A phenylalanine sits on a helix near the C-terminus of the DUF2624 domain-containing protein from Eubacterium, amid hydrophobic side chains bordered by glutamates and other polar residues. This patch is the target of a nanobody, which we mutate step by step. All structures and binding effects here are model predictions, and experiments might show something different.

Target sequence: MENNIDDILKDKAFDCMDDKNKQELKELCIKMQGKSVEEALPFLMSYSGRLKNSKCTKSEKQAIIKILLSQLNDNERKQIMKFLKIMGM

Starting nanobody: QVQLVESGGGLVQPGGSLRLSCAASGFTISDALSSWVRQAPGEGFEWVSSITRGGNTYDGDSAKGRFTTSRDDAKNTLYLQMSNLQPEDTGVYYCATFYYDSGGNFQLSWGQGTQVTVSS

Co-folded model of the target and the binder:
């Protein structure tokens, strides 16, 4: 999983992120591994808030959010995505 | 029927304090992941804070050092204590909760909001 995230972050969709921001995303993905949705949501909310104010395009932001949500089941992901869209993501 | 009702908003001067309440019915607030969010006039929504089922709190950048989130399980109520309020804190404040319903489905509920206005 960790090596997969390194390969994913090489994609052009993440060119809006410098190396520091990519490292932060990688660290967040690791923190979220094995966490319940209740434990993960505050980290998602904190990161999504910063991402909202970034130079990334809307499609780039959505790609980043999908990576962060990849460990959730379908029902949880659907509800979190609904909330994030309301929040401007 | 799940319901969230925010209250405690009002008009305050810069530097002032307010305590917001979010009264929950139709579910047990201690079983939910709860958040405060806000919307300034003409802006999108901003995450303020969250409290987990275990009682751990997490603050957004705007809340750090000034706002405290708490929960009173006996009253089934979520609180946001705001201090040192500034004009930039003006907006409608909402509570939003995630919980598992009786069918085991993960649900999001959202209150109607309470207006906070900080003006000199």
């Amino acid at each position: 999983m960790e090596n997969n995230i390194d390969d994913i972050l090489k994609d052009k969709a993440f060119d809006c992120m410098d190396d520091k921001n990519k490292q932060e995303l990688k660290e967040l993905c690791i923190k979220m591994q094995g966490k319940s949705v209740e434990e993960a949501l505050p980290f998602l909310m904190s990161y999504s808030g910063r991402l909202k104010n970034s130079k990334c395009t809307k499609s780039e932001k959505q790609a980043i959010i999908k990576i962060l949500l990849s460990q959730l089941n379908d029902n949880e992901r659907k509800q979190i995505m609904k909330f994030l869209k309301i929040m401007g993501m | 029927q799940v319901q969230l009702v925010e209250s405690g908003g009002g008009l305050v001067q810069p530097g002032g304090s307010l305590r917001l309440s979010c009264a929950a019915s139709g579910f047990t607030i201690s079983d939910a992941l709860s958040s405060w969010v806000r919307q300034a006039p003409g802006e999108g929504f901003e995450w303020v804070s969250s409290i987990t089922r275990g009682g751990n709190t997490y603050d957004g950048d705007s809340a750090k050092g000034r706002f405290t989130t708490s929960r009173d399980d006996a009253k089934n109520t979520l609180y946001l204590q705001m201090s040192n309020l500034q004009p930039e804190d003006t907006g409608v404040y909402y509570c939003a909760t995630f919980y598992y319903d009786s069918g085991g489905n993960f649900q999001l509920s959202w209150g109607q909001g309470t207006q906070v206005t900080v003006s000199s």

Residues are numbered sequentially along each chain, with no antibody scheme. The phenylalanine is the target's Phe83, which the binder covers with framework residues Val37 and Trp110 and CDR3 residues Phe98 and Leu108. Each mutant is built on and compared with the template, the best design so far, beginning with the starting nanobody.

The F98S/Q107F mutant is predicted to be a far worse binder than the template. The binder's Phe98 packs against target Leu41, Gln79, Ile80 and Phe83, whereas its Gln107 only grazes Gln79. The mutant cannot be placed reliably, but a small, polar serine would plausibly leave that largely hydrophobic hollow empty.

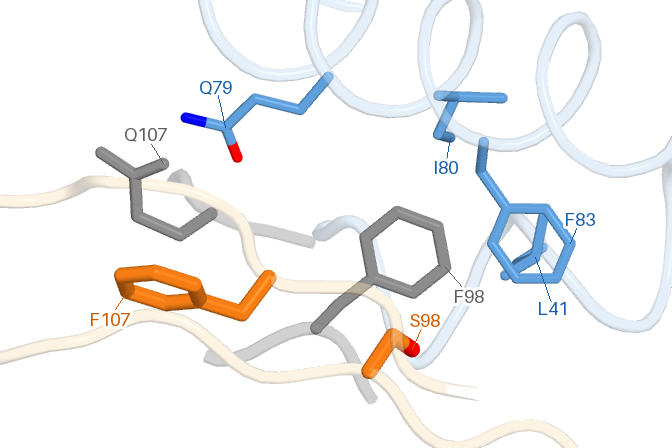
F98S/Q107F, with old side chains in gray, new ones in orange, and target Leu41, Gln79, Ile80 and Phe83 in blue. Dashes in these pictures mark polar contacts in a single prediction; the text goes by what most predictions agree on, which may be fewer bonds.

One would expect S50D/R53L/L108F to bind more weakly than the template. In the binder's CDR2, Ser50 brushes target Pro42 and Arg53 forms a salt bridge with Glu38, while Leu108 in CDR3 rests on Phe83. Leucine cannot keep the salt bridge, but with three mutations and an uncertain pose, the cause stays open.

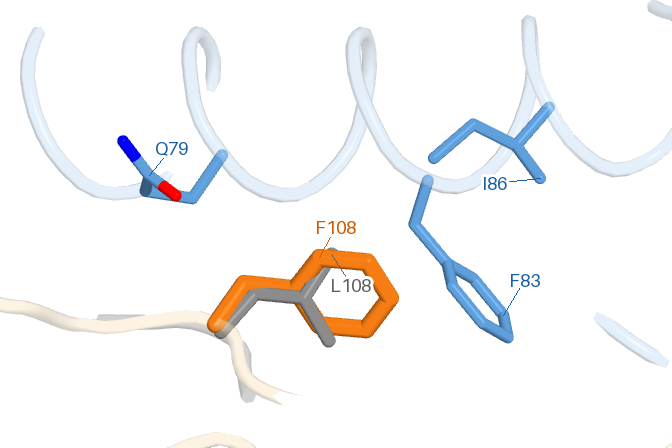
L108F laid onto the template's pose, near target Gln79, Phe83 and Ile86.

With R53D/F98W/L108A, the modelled grip on the target loosens. No dependable pose emerges. Aspartate could repel target Glu38, tryptophan may crowd the space Phe98 fills, and alanine offers Phe83 less surface than leucine.

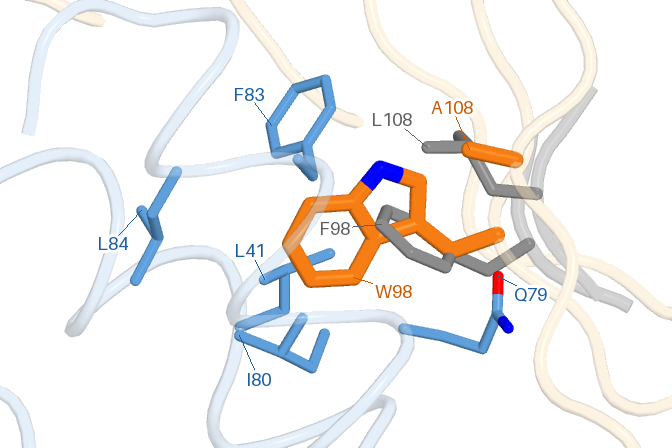
F98W/L108A laid onto the template's pose, near target Leu41, Gln79, Ile80 and Phe83.

Y58S/F98V is computed to be a much poorer binder than the template. It removes two of the binder's aromatic rings: Tyr58, which lies against target Pro42, and Phe98. The pose is unresolved, though valine, while hydrophobic, is probably too short to span Leu41 and Phe83.

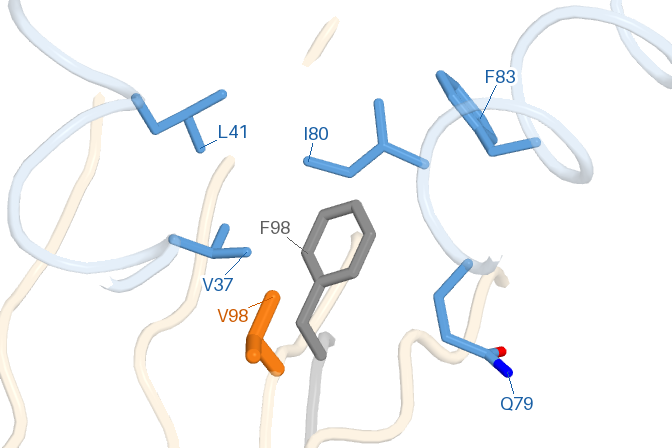
F98V beside target Val37, Leu41, Gln79, Ile80 and Phe83.

Y58H/F98S should bind far more weakly, by the prediction. Histidine keeps a ring available for target Pro42, yet the binder again finds no clear position. Serine at 98, shared with the first mutant, is the likelier cause.

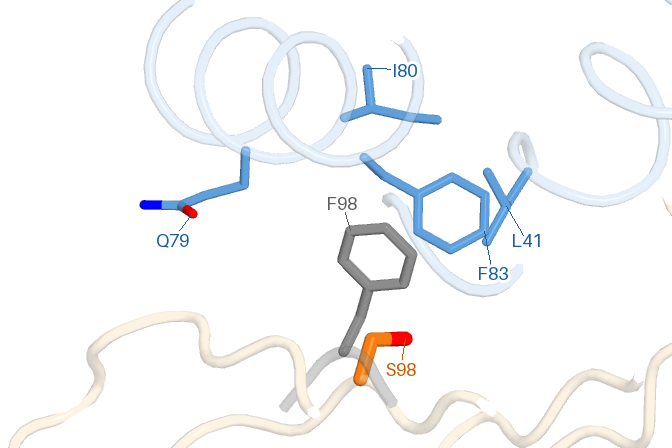
F98S beside target Leu41, Gln79, Ile80 and Phe83.

The predicted grip of Y58L/F98Y/N105S loosens sharply. The binder's Asn105 only skims target Asn75, so the other mutations look more consequential. Tyrosine at 98 might push a hydroxyl into nonpolar surroundings, but the ring on Pro42 is also gone, and there is no trustworthy pose to separate the effects.

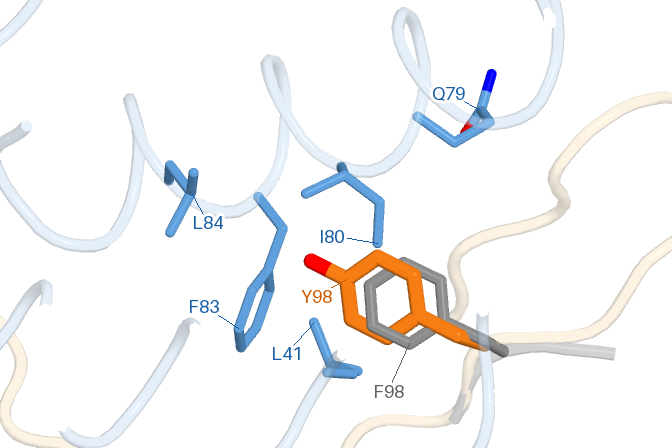
F98Y laid onto the template's pose, near target Leu41, Gln79, Ile80 and Phe83.

N105T is predicted to be about as good a binder as the template. Threonine, like asparagine, makes only glancing contact with target Asn75, suggesting that this CDR3 side chain contributes little. The template stays.

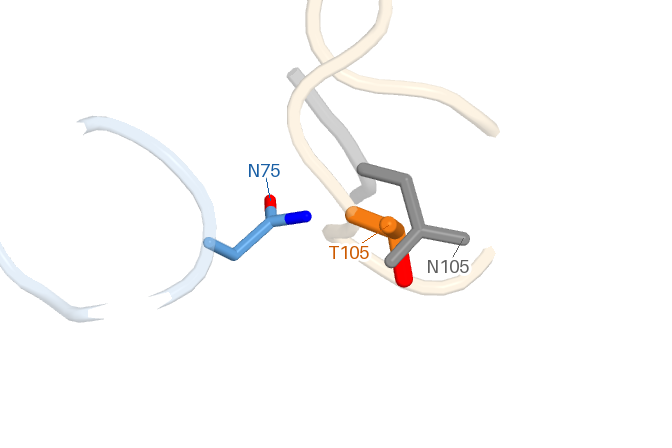
N105T beside target Asn75.

One would expect F106L to bind more tightly than the template. The binder's Phe106 packs against target Val37, Glu76, Gln79 and Ile80, with a backbone hydrogen bond to Asn75. Leucine keeps the first three contacts but loses Ile80 and that bond, and the backbone bond from binder Phe45 to target Lys52 also disappears. These losses do not explain the gain, though a smaller hydrophobic side chain may let the loop settle better. F106L becomes the template.

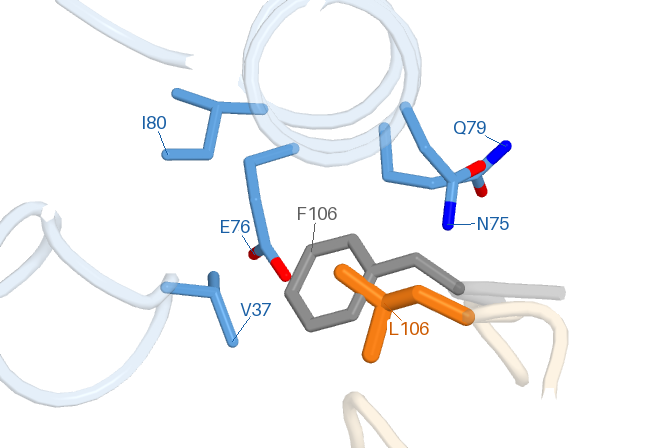
F106L among target Val37, Asn75, Glu76, Gln79 and Ile80.

With R53S, the computed grip loosens. The binder's Arg53 holds target Glu38 through packing, a salt bridge and, in this template, a backbone hydrogen bond. Serine makes no lasting contact and the binder docks differently, which suggests that reaching Glu38 helps set its orientation.

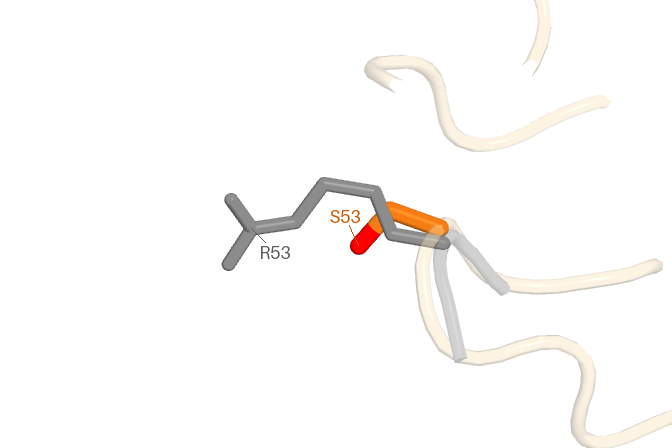
R53S, with the old binder laid onto the new pose and no target residue close enough to draw.

T52N is modelled as a worse binder than the template. The binder's Thr52 also packs against target Glu38, whereas asparagine loses touch with the target and the pose changes. Threonine's compact, branched shape may fit here better than a more polar amide.

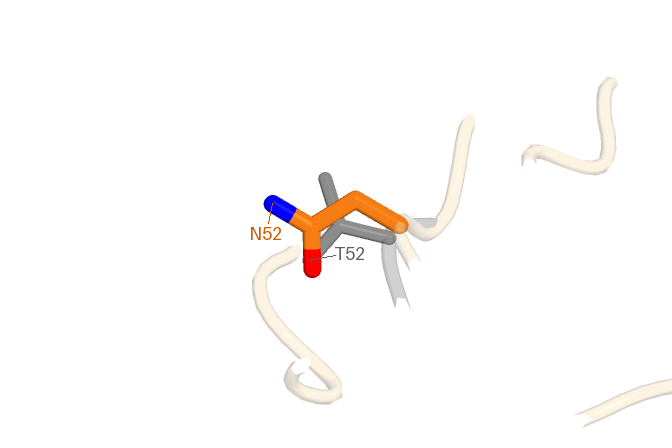
T52N, with the old binder laid onto the new pose and no target residue within drawing range.

N105L is expected to bind about as tightly as the template. Leucine skims target Asn75 just as asparagine does, so added hydrophobicity seems to find nothing to cover. The mutation is not kept.

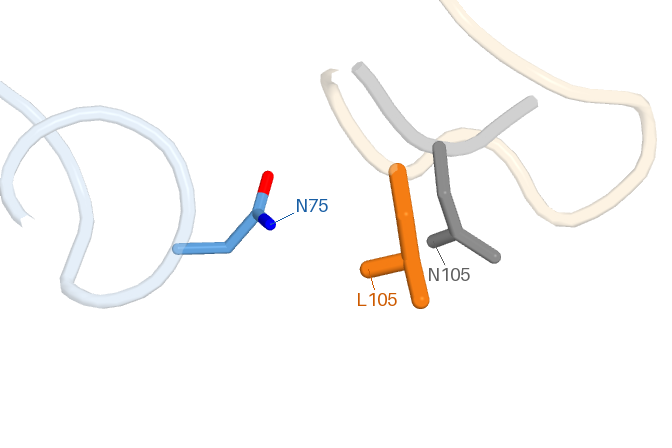
N105L beside target Asn75.

The predicted grip of F98T loosens greatly. In this template, the binder's Phe98 touches target Val37 as well as Leu41, Gln79, Ile80 and Phe83, and with threonine no convincing pose remains. This single mutation isolates the position. Together with the earlier mutants, it suggests that the hollow needs a large, nonpolar ring of just this size.

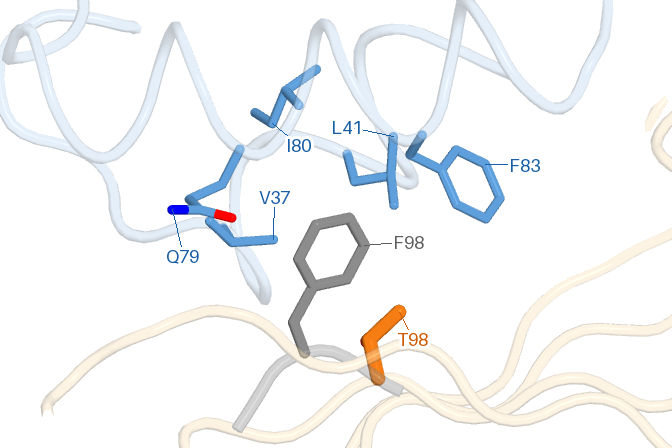
F98T beside target Val37, Leu41, Gln79, Ile80 and Phe83.

R53H/N105T/L108R is predicted to be a better binder than the template. The binder's His53 trades the salt bridge to target Glu38 for a hydrogen bond, keeping the packing and backbone bond, so a full positive charge appears dispensable. Thr105 still only brushes Asn75.

At 108, leucine packs against target Lys82 and Phe83 and bonds to Gln79 through the backbone. Arginine gives up Phe83 but packs against Gln79 and Lys82 and hydrogen-bonds to Gln79, while binder Leu106 gains a backbone bond to that same glutamine. No one mutation can be credited, and all three enter the template.

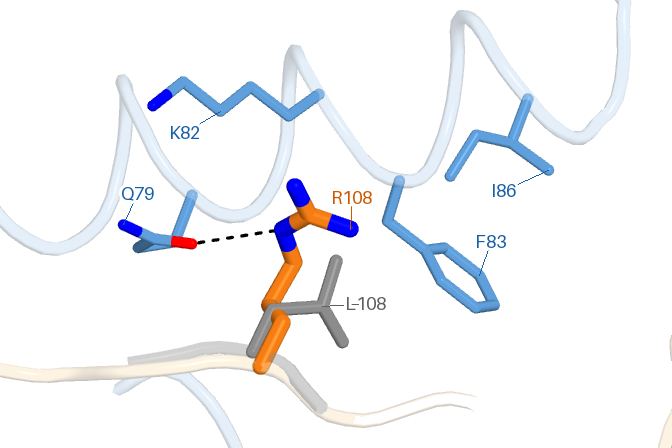
L108R beside target Gln79, Lys82, Phe83 and Ile86.

One would expect F98S/Y100P to bind far more weakly than the template. Besides removing the Phe98 ring, it removes the binder's Tyr100, which hydrogen-bonds to target Glu76. Proline cannot donate that bond and may distort CDR3, though the pose is too uncertain to tell.

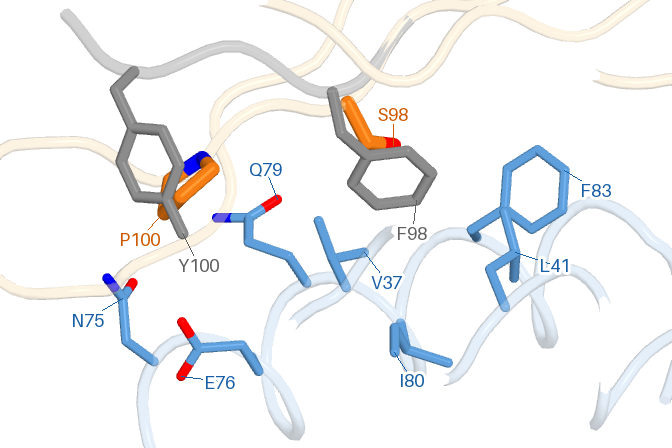
F98S/Y100P laid onto the template's pose, near target Leu41, Glu76, Ile80 and Phe83.

With Y99R/R108L, the modelled grip tightens. The restored Leu108 regains target Phe83 and its backbone bond to Gln79, although binder Leu106 loses its own bond to Gln79. Neither tyrosine nor arginine at 99 touches the target consistently, so any effect there is probably indirect. Renewed hydrophobic packing is a plausible reason, but the two mutations are not tested separately. Both join the template.

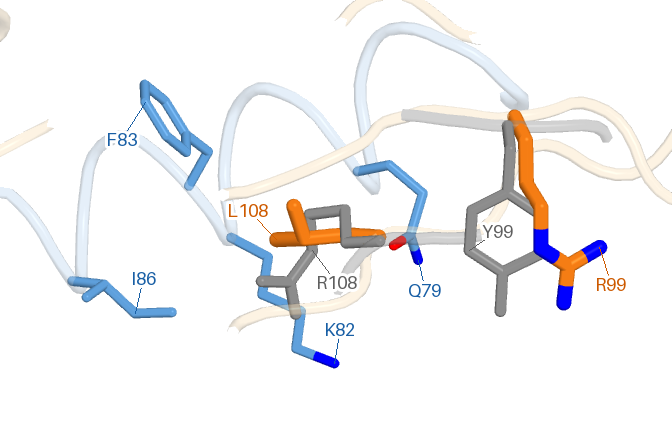
Y99R/R108L near target Gln79, Lys82, Phe83 and Ile86.

T57V/T105L is computed to be a far worse binder than the template. Binder position 57 makes no persistent contact with either side chain, yet the pose changes, and Leu105 grazes target Gln62 where threonine grazed Asn75. The contacts do not explain this. Leucine at 105 was tolerated in an earlier template, so Thr57 may help shape CDR2.

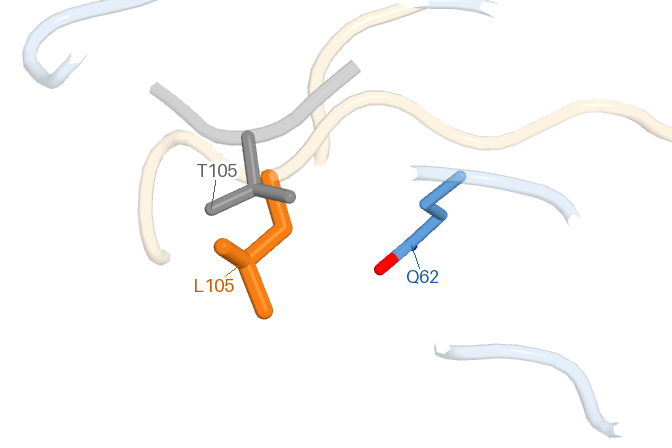
T105L near target Gln62, with the old binder laid onto the new pose.

Y58F/Y100T/L108E should bind much more weakly, according to the model. The pose shifts, and binder residue 58 moves from target Pro42 to Glu38 and Leu41. Thr100 loses tyrosine's contacts with target Val37 and Glu76 and merely brushes Lys85, while Glu108 leaves Gln79, Lys82 and Phe83 to hydrogen-bond with Ser48. Binder Leu33, Val37 and Thr52 lose packing too. A shortened side chain at 100 and a charge beside Phe83 could each contribute.

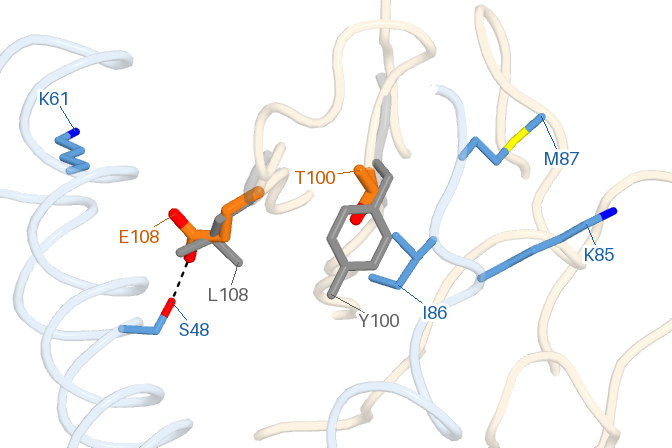
Y100T/L108E near target Ser48, Lys85 and Ile86, with the old binder laid onto the new pose.

The best design overall carries R53H/Y99R/N105T/F106L. It is predicted to bind far better than the starting nanobody, with moderate confidence in the modelled interface.

Final nanobody: QVQLVESGGGLVQPGGSLRLSCAASGFTISDALSSWVRQAPGEGFEWVSSITHGGNTYDGDSAKGRFTTSRDDAKNTLYLQMSNLQPEDTGVYYCATFRYDSGGTLQLSWGQGTQVTVSS

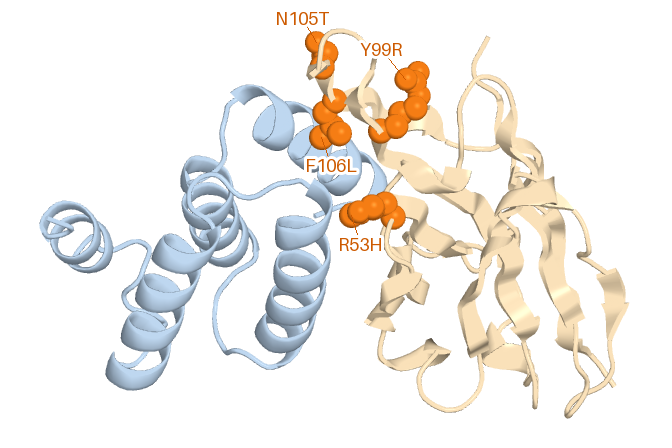
The final complex, with the target in pale blue, the binder in pale orange and side chains that differ from the start as orange spheres.

Against this target, the predictions favor a hydrophobic center with hydrogen bonds around its rim. Binder position 98 wants phenylalanine, set among target Val37, Leu41, Gln79, Ile80 and Phe83. Leucine suits 106 and appears to suit 108. Framework Val37, Phe45, Trp47 and Trp110, never varied, together cover target Met45, Phe83, Ile86 and Met87, while binder Leu33 covers target Val37, Glu38 and Leu41.

At the rim, target Glu38 is best met by threonine at 52 and a hydrogen-bond donor with enough reach at 53, histidine or arginine. Tyr100 on target Glu76 and Tyr58 on Pro42 are worth keeping, though neither is tested alone, and position 105 seems permissive. The predictions argue against replacing Phe98, putting serine at 53 or asparagine at 52, and, less certainly, introducing acidic side chains at 53 or 108.